How does a small protein grip a helical surface where leucines and valines lie among polar and charged side chains? It has to cover the greasy groups without leaving the others stranded away from water or a partner. Our target is a flagellar motor switch protein FliG C-terminal domain-containing protein from Candidatus Levybacteria, and our binder is a 75-residue minibinder.

Target sequence: MKHKHFYSHLIQSTDITLEIAELDIQKQERVNLLSLFEVNIHASVVSAVLDELSPEDKKIFLKHLSEGNHKKLWQHLNQKIKNANRKIENTIKRVKKELLEDIQEAKKLKKKSKSF

Starting binder: NFFDDFLKRLRRAAIRFFKNGTISVSDILSAAESLEELIIEEVPDDDDDDSEEDYIKSFIRFIRSLFRLILKTVR

A model of the two together, with the target as the first chain:
């Protein structure tokens, strides 16, 4: 297996990894945040694909996903979903933006508590 | 029934967090793997979109809630 997920080439994790590394938390909590980020991305991408597919095509997609056959998976998505690559990339960007905003909100609350 | 088992696992992970003050990442990853198996093997033929979409979206909200919960421990 060359890549963990069929969409791995579309995701850049460097920025969120750096933001998490800047947090004053234990190493295990950093690992937990990164694991939850990965799970959120995966579930969101799968949900976005399923929202675009007919019931018959949902079963085909899930079969390719379970087999790890990324080539057939992409061939099928490109036949059935207009602009599949862009839609998946946009989903990843949206979820990443939301999680980065959660991190920034937590930093604001910490500063407020520390000032008081 | 398989959906019920998934929801019970998710609920137990939350209860363990509140009782022990720690998050079991292995329970979370196991729940995520169960969700993928559920989608693959239990997809309804009747095109019942409400049940499938509700479970996945509820799982996504739960995962984000855990992410936020860890962030509240930041000092």
């Amino acid at each position: 297996m060359k890549h963990k997920h069929f969409y791995s080439h579309l995701i850049q994790s460097t920025d969120i990894t750096l933001e998490i590394a800047e947090l004053d938390i234990q190493k295990q909590e950093r690992v937990n945040l990164l694991s939850l980020f990965e799970v959120n991305i995966h579930a969101s991408v799968v949900s976005a694909v399923l929202d675009e597919l007919s019931p018959e095509d949902k079963k085909i997609f899930l079969k390719h996903l379970s087999e790890g056959n990324h080539k057939k998976l992409w061939q099928h998505l490109n036949q059935k979903i207009k602009n599949a690559n862009r839609k998946i990339e946009n989903t990843i960007k949206r979820v990443k933006k939301e999680l980065l905003e959660d991190i920034q909100e937590a930093k604001k609350l910490k500063k407020k508590s520390k000032s008081f | 029934n398989f959906f019920d088992d998934f929801l019970k696992r998710l609920r137990r992970a939350a209860i363990r967090f509140f009782k022990n003050g720690t998050i079991s990442v292995s329970d979370i990853l196991s729940a995520a793997e169960s969700l993928e198996e559920l989608i693959i093997e239990e997809v309804p033929d009747d095109d019942d979109d409400d049940s499938e979409e509700d479970y996945i979206k509820s799982f996504i909200r739960f995962i984000r809630s855990l992410f936020r919960l860890i962030l509240k421990t930041v000092r």

All structures and outcomes here are predictions, with no measured affinity behind them. Each trial edits the reference, meaning the best binder so far, and is compared with it. Residues belong to the binder unless marked as the target's.

Problem 1. L29 grazes target V39, while L71 rests against target L33, D102, I103 and A106. What happens with L29→M and L71→A together?

Solution. The design ranks worse, and no reliable bound arrangement emerges. Alanine probably leaves a gap where leucine meets the target, though the methionine may share the blame.

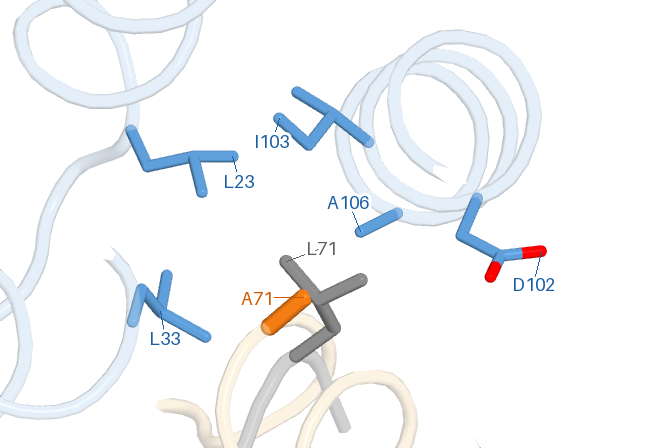
L71→A beside target L33, D102, I103 and A106, with the old side chain gray, the new one orange and the target's residues blue. Each close-up shows one of several predicted models, with close polar atoms joined by dashes; some don't hold up in repeat predictions, and the text doesn't count them.

Problem 2. F67 sits among target L33, L36, L99, D102 and I103. How does F67→L fare?

Solution. It is expected to be a far weaker binder, and its placement is uncertain. Leucine is also hydrophobic, so the missing ingredient is probably the ring's size and shape.

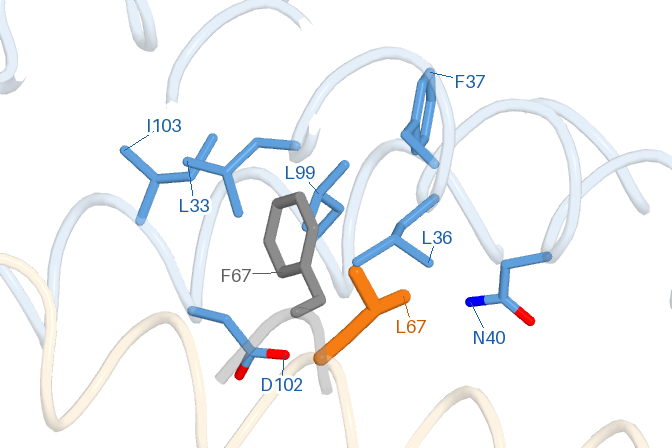
F67→L among target L33, L36, L99 and I103.

Problem 3. V43, in a loop, only brushes target K59. What does V43→L do?

Solution. The rank is about the same, so we keep the reference. Leucine reaches target K58, K59 and L62, but contact between a loop and flexible lysines may be worth little.

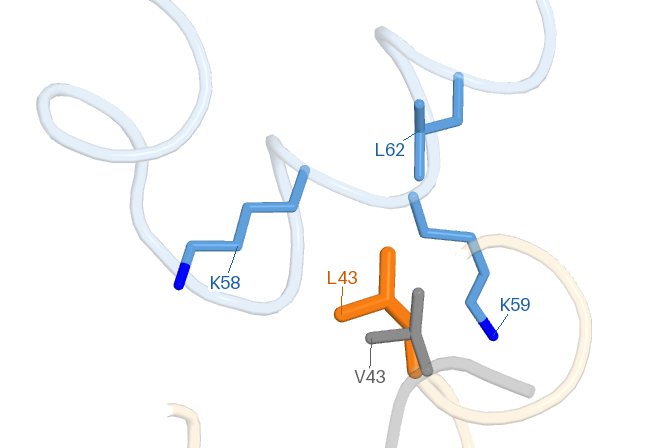
V43→L with target K58, K59 and L62.

Problem 4. I63 lies against target L36, V39 and N40. What follows from I63→A?

Solution. The variant is inferior by the score and cannot be placed with confidence. A lone methyl group is probably too small to fill this space.

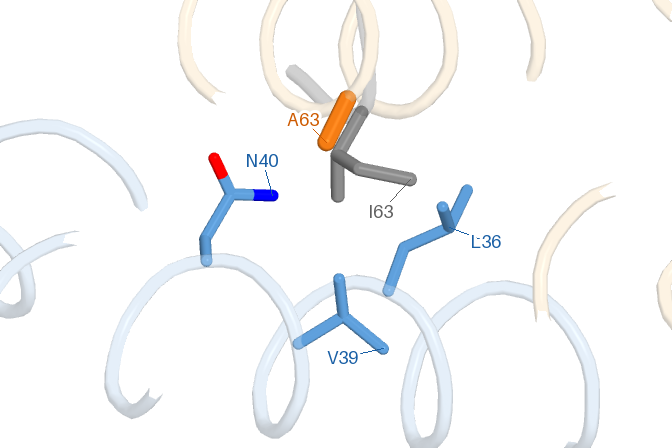
I63→A with target L36, V39 and N40.

Problem 5. D45 has no lasting contact with the target, and E52 forms a salt bridge with target K58. Where do D45→S and E52→D leave us?

Solution. The design ranks about level, and neither edit is kept. The shorter D52 loses the bridge, S45 grazes target K59, and V43 gains a backbone hydrogen bond to that lysine. These changes may cancel, or each may matter little.

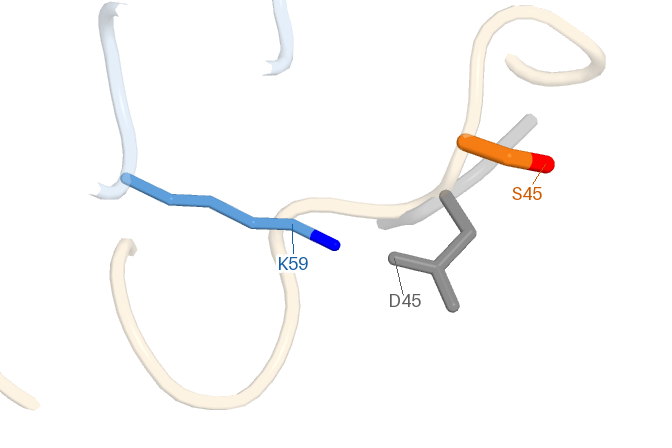
D45→S near target K59.

Problem 6. I39 touches target L62, and I63 meets target L36, V39 and N40. What do you expect from I39→V with I63→F?

Solution. This pair ranks worse, with no dependable model of the complex. The ring may crowd its neighbours, or valine may fall short of target L62; the trial cannot separate the two.

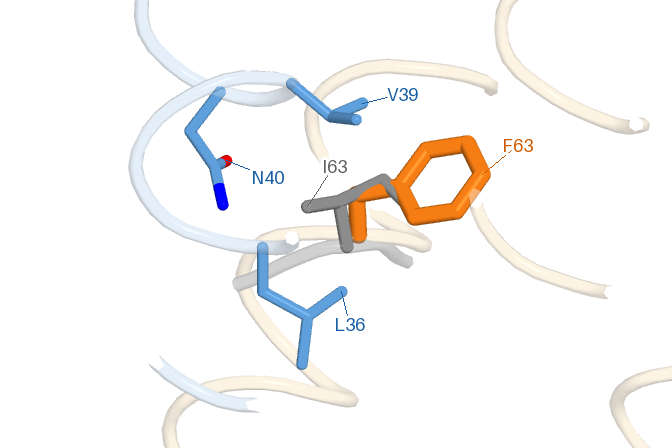
I63→F with target L36, V39 and N40.

Problem 7. I56 contacts target S47. How does I56→F compare?

Solution. It is expected to be a stronger binder and becomes the reference. The ring spans target A43, V46 and S47, and that broader cover plausibly explains the gain. Elsewhere, G21 and I23 gain backbone hydrogen bonds to target N32, and I23 meets target L36, while F59 and I63 lose some packing.

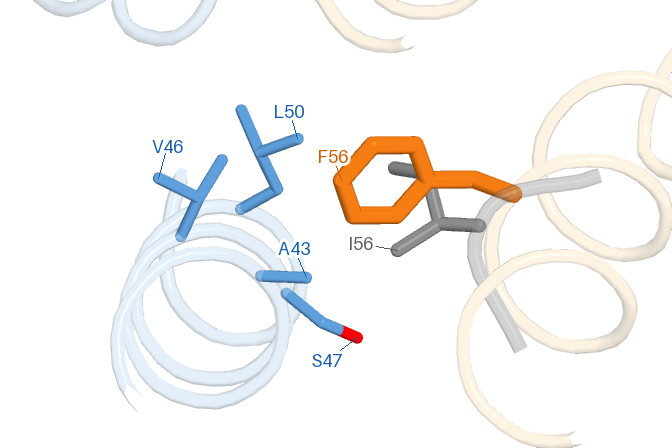
I56→F with target A43, V46, S47 and L50.

Problem 8. E53 lies near the like charge of target D51, and now also forms a salt bridge with target K58. What is the effect of E53→I?

Solution. The edit ranks worse. Isoleucine lies against target L50 and K58, and F59 and I63 recover their packing, but V25 and L29 lose contacts around target E38, V39 and H42. Those losses and the missing bridge probably outweigh any relief from repulsion.

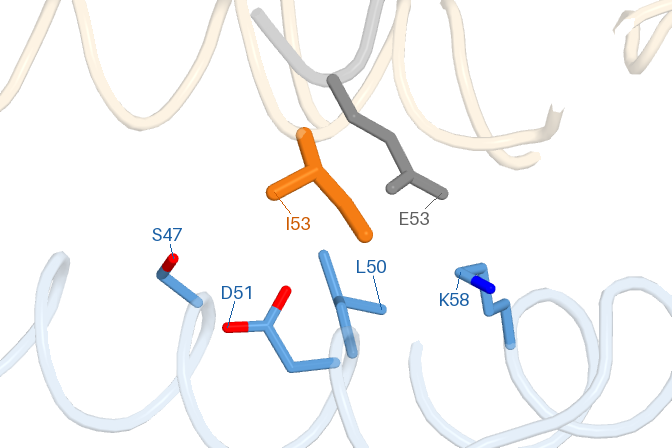
E53→I with target L50, D51 and K58.

Problem 9. I23 touches target N32 and L36, with a backbone hydrogen bond to the former, while E42 skims target P55 and K59. What comes of the loop edits I23→L and E42→S?

Solution. The pair is superior by the score, and both enter the reference. L23 keeps the isoleucine's contacts, and S42 makes a backbone hydrogen bond to target K59, although V25 slips off target V39. The new bond may help, but neither edit is tested alone.

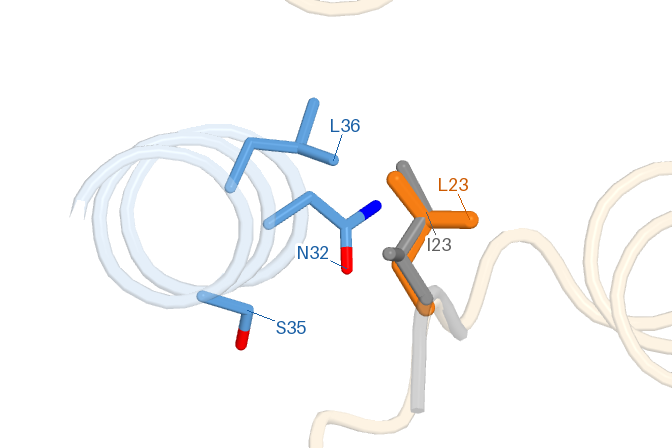
I23→L with target N32, S35 and L36.

Problem 10. I60 rests on target A43. Does I60→V change anything?

Solution. It ranks better and is carried forward. Valine still covers target A43, while I63 gains a backbone hydrogen bond to target N40, V25 regains target V39, and V74 reaches target E29. The smaller side chain may let the helices settle together more comfortably.

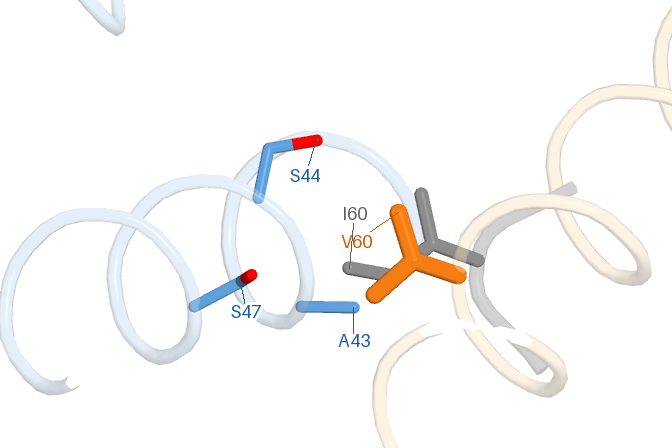
I60→V with target A43, S44 and S47.

Problem 11. V25 now fits against target S35, E38 and V39, and I40 against target L62 and K63. What if they trade side chains, through V25→I and I40→V?

Solution. The result is expected to be a far weaker binder. Both positions keep their partners, and F59 even gains target A43, so the contacts do not explain the drop.

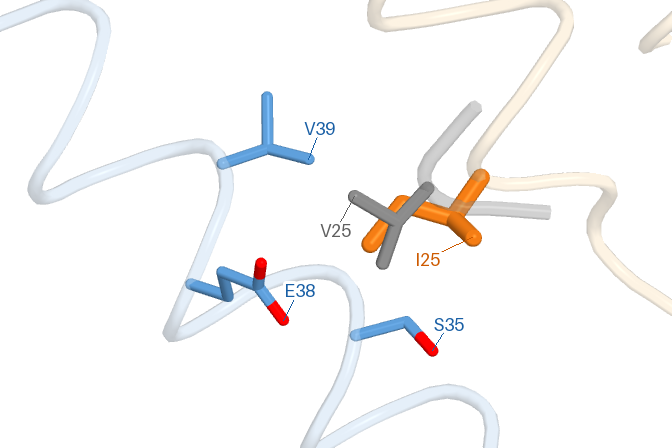
V25→I with target S35, E38 and V39.

Problem 12. L29 now covers target V39 and H42. How is L29→T received?

Solution. It ranks far worse. Threonine holds no steady contact, V25 loses target S35 and E38, and L23 loses a backbone hydrogen bond to target S35, although F59 picks up target A43. Leucine's reach seems to support this whole patch.

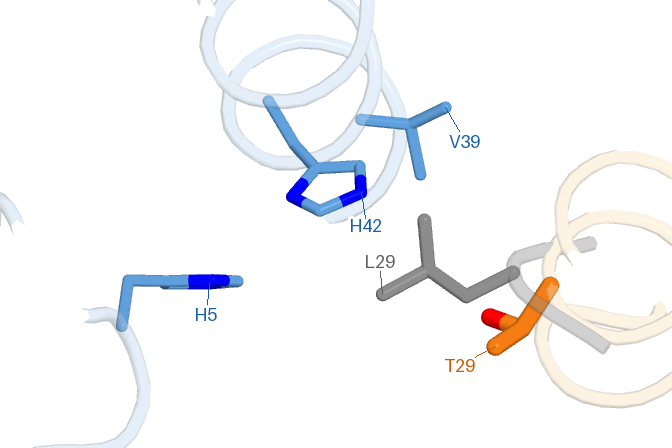
L29→T with target H5, V39 and H42.

Problem 13. Consider V25 again, against target S35, E38 and V39. What does V25→G bring?

Solution. By the score, it is far inferior. Glycine only grazes target N32, S35 and V39, and G21 and L23 lose backbone hydrogen bonds to target N32 and S35, respectively. New contacts from F18 and E36 do not make up the difference. Removing the side chain probably leaves a hollow and loosens the helix.

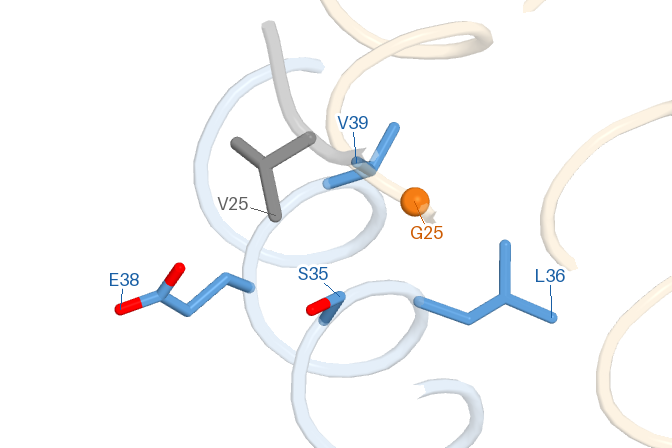
V25→G with target S35, E38 and V39.

Problem 14. L71 still lies among target L33, D102, I103 and A106. How does L71→R suit these neighbours?

Solution. The design ranks far worse and has no convincing bound position. Arginine could in principle pair with target D102, but the surroundings are mostly nonpolar and probably disfavor a long, charged group.

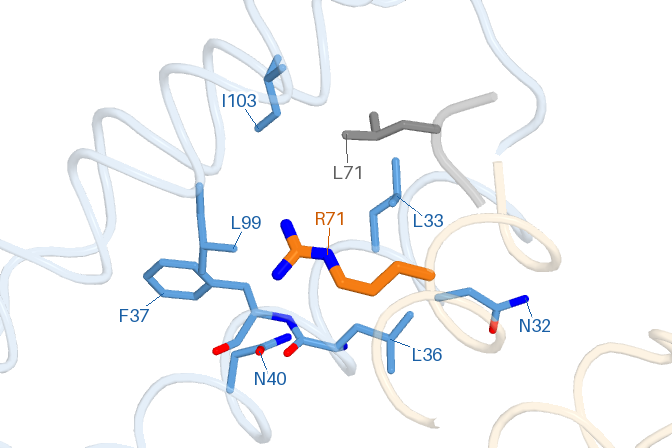
L71→R, laid onto the earlier design's pose, with target L33, L36, L99 and I103.

Problem 15. E36 leans on target L62, while I63 touches target V39 and N40, with a backbone hydrogen bond to the latter. What about E36→H with I63→N?

Solution. The score hardly moves, and the reference stands. H36 keeps target L62, and N63 keeps target V39 and the hydrogen bond; F59 gains target A43 as R64 loses target L99. Asparagine is nearer isoleucine's size than alanine is, so size may matter more than greasiness here, unless histidine is offsetting a loss.

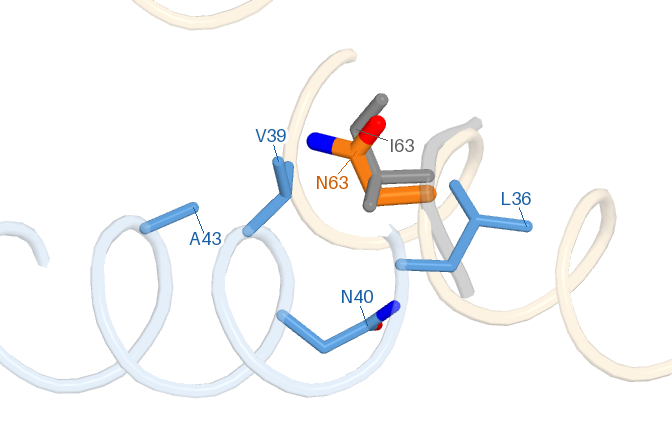
I63→N with target L36, V39, N40 and A43.

Problem 16. I28 contacts target V39, and E36 contacts target L62. Where do I28→L and E36→Q place the design?

Solution. It is expected to be a stronger binder, and both edits join the reference. Each position keeps its partner, and F59 gains target A43. Leucine's preference for helices or the removal of a charge beside target L62 could help, but the contacts do not settle which.

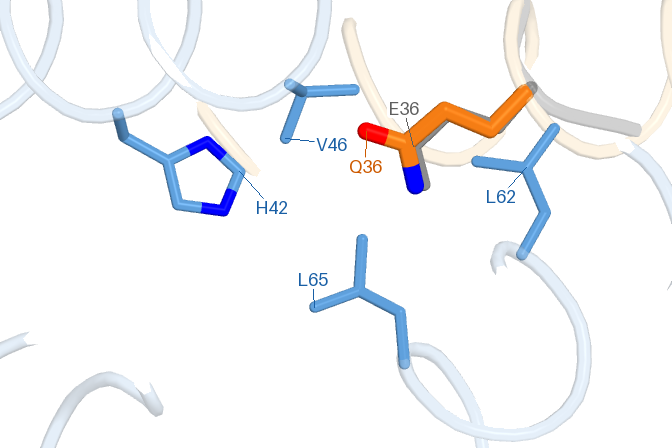
E36→Q with target H42, V46, L62 and L65.

Problem 17. I40 meets target L62 and K63. What does I40→V do alone?

Solution. It ranks about the same and is not kept. Valine retains target L62 and gives up target K63, a contact that seems dispensable. This points to V25→I as the likely cause of the drop in trial 11, although the reference has since changed.

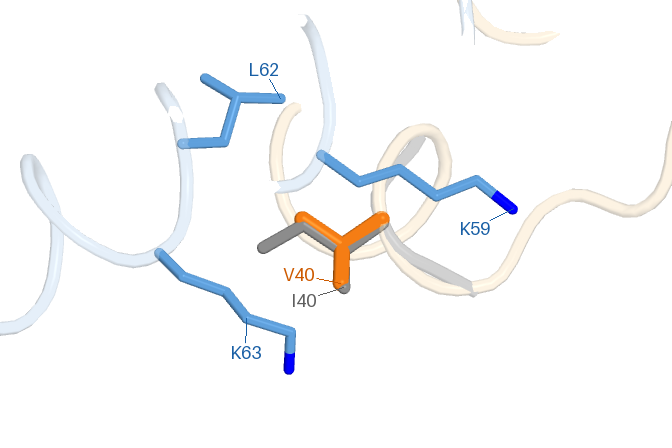
I40→V with target K59, L62 and K63.

The best design overall comes from trial 16 and carries I23→L, I28→L, E36→Q, E42→S, I56→F and I60→V. It ranks far better than the start, and its interface is predicted with confidence.

Final binder: NFFDDFLKRLRRAAIRFFKNGTLSVSDLLSAAESLQELIIESVPDDDDDDSEEDYFKSFVRFIRSLFRLILKTVR

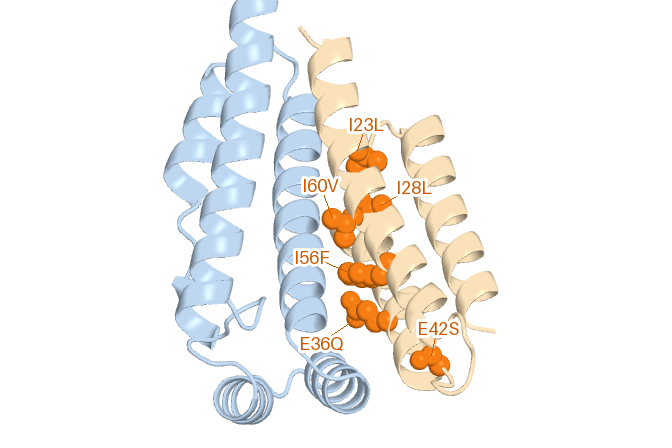
The final complex, with the target pale blue, the binder pale orange and the side chains that differ from the start as orange spheres.

What, then, does this target want? The predictions favor a large hydrophobic anchor in the patch around target L33, L36, L99 and I103, with phenylalanine at binder position 67 and leucine at 71. Around target V39 they favor a close fit, with valine at 25 and leucine at 29. Beside target A43, an aromatic ring at 56 and a compact valine at 60 each improve on isoleucine. Position 63 seems to suit a medium-sized side chain, possibly even a polar one, while 40 accepts isoleucine or valine.

Polar contacts frame this packing. In the model, E53 pairs with target K58, K57 with target D51, R64 with target E98 and D102, and R68 with target D102, though of these only E53 is tested. Binder loops add backbone hydrogen bonds to target N32, S35 and K59. The binder's L23 with S42, and L28 with Q36, are supported only as pairs.

The predictions disfavor shrinking the ring at 67 to leucine, putting arginine at 71, shortening 29 to threonine, cutting 63 to alanine, or trading the glutamate at 53 for isoleucine. At 25 they disfavor glycine, and probably even the single extra carbon of isoleucine.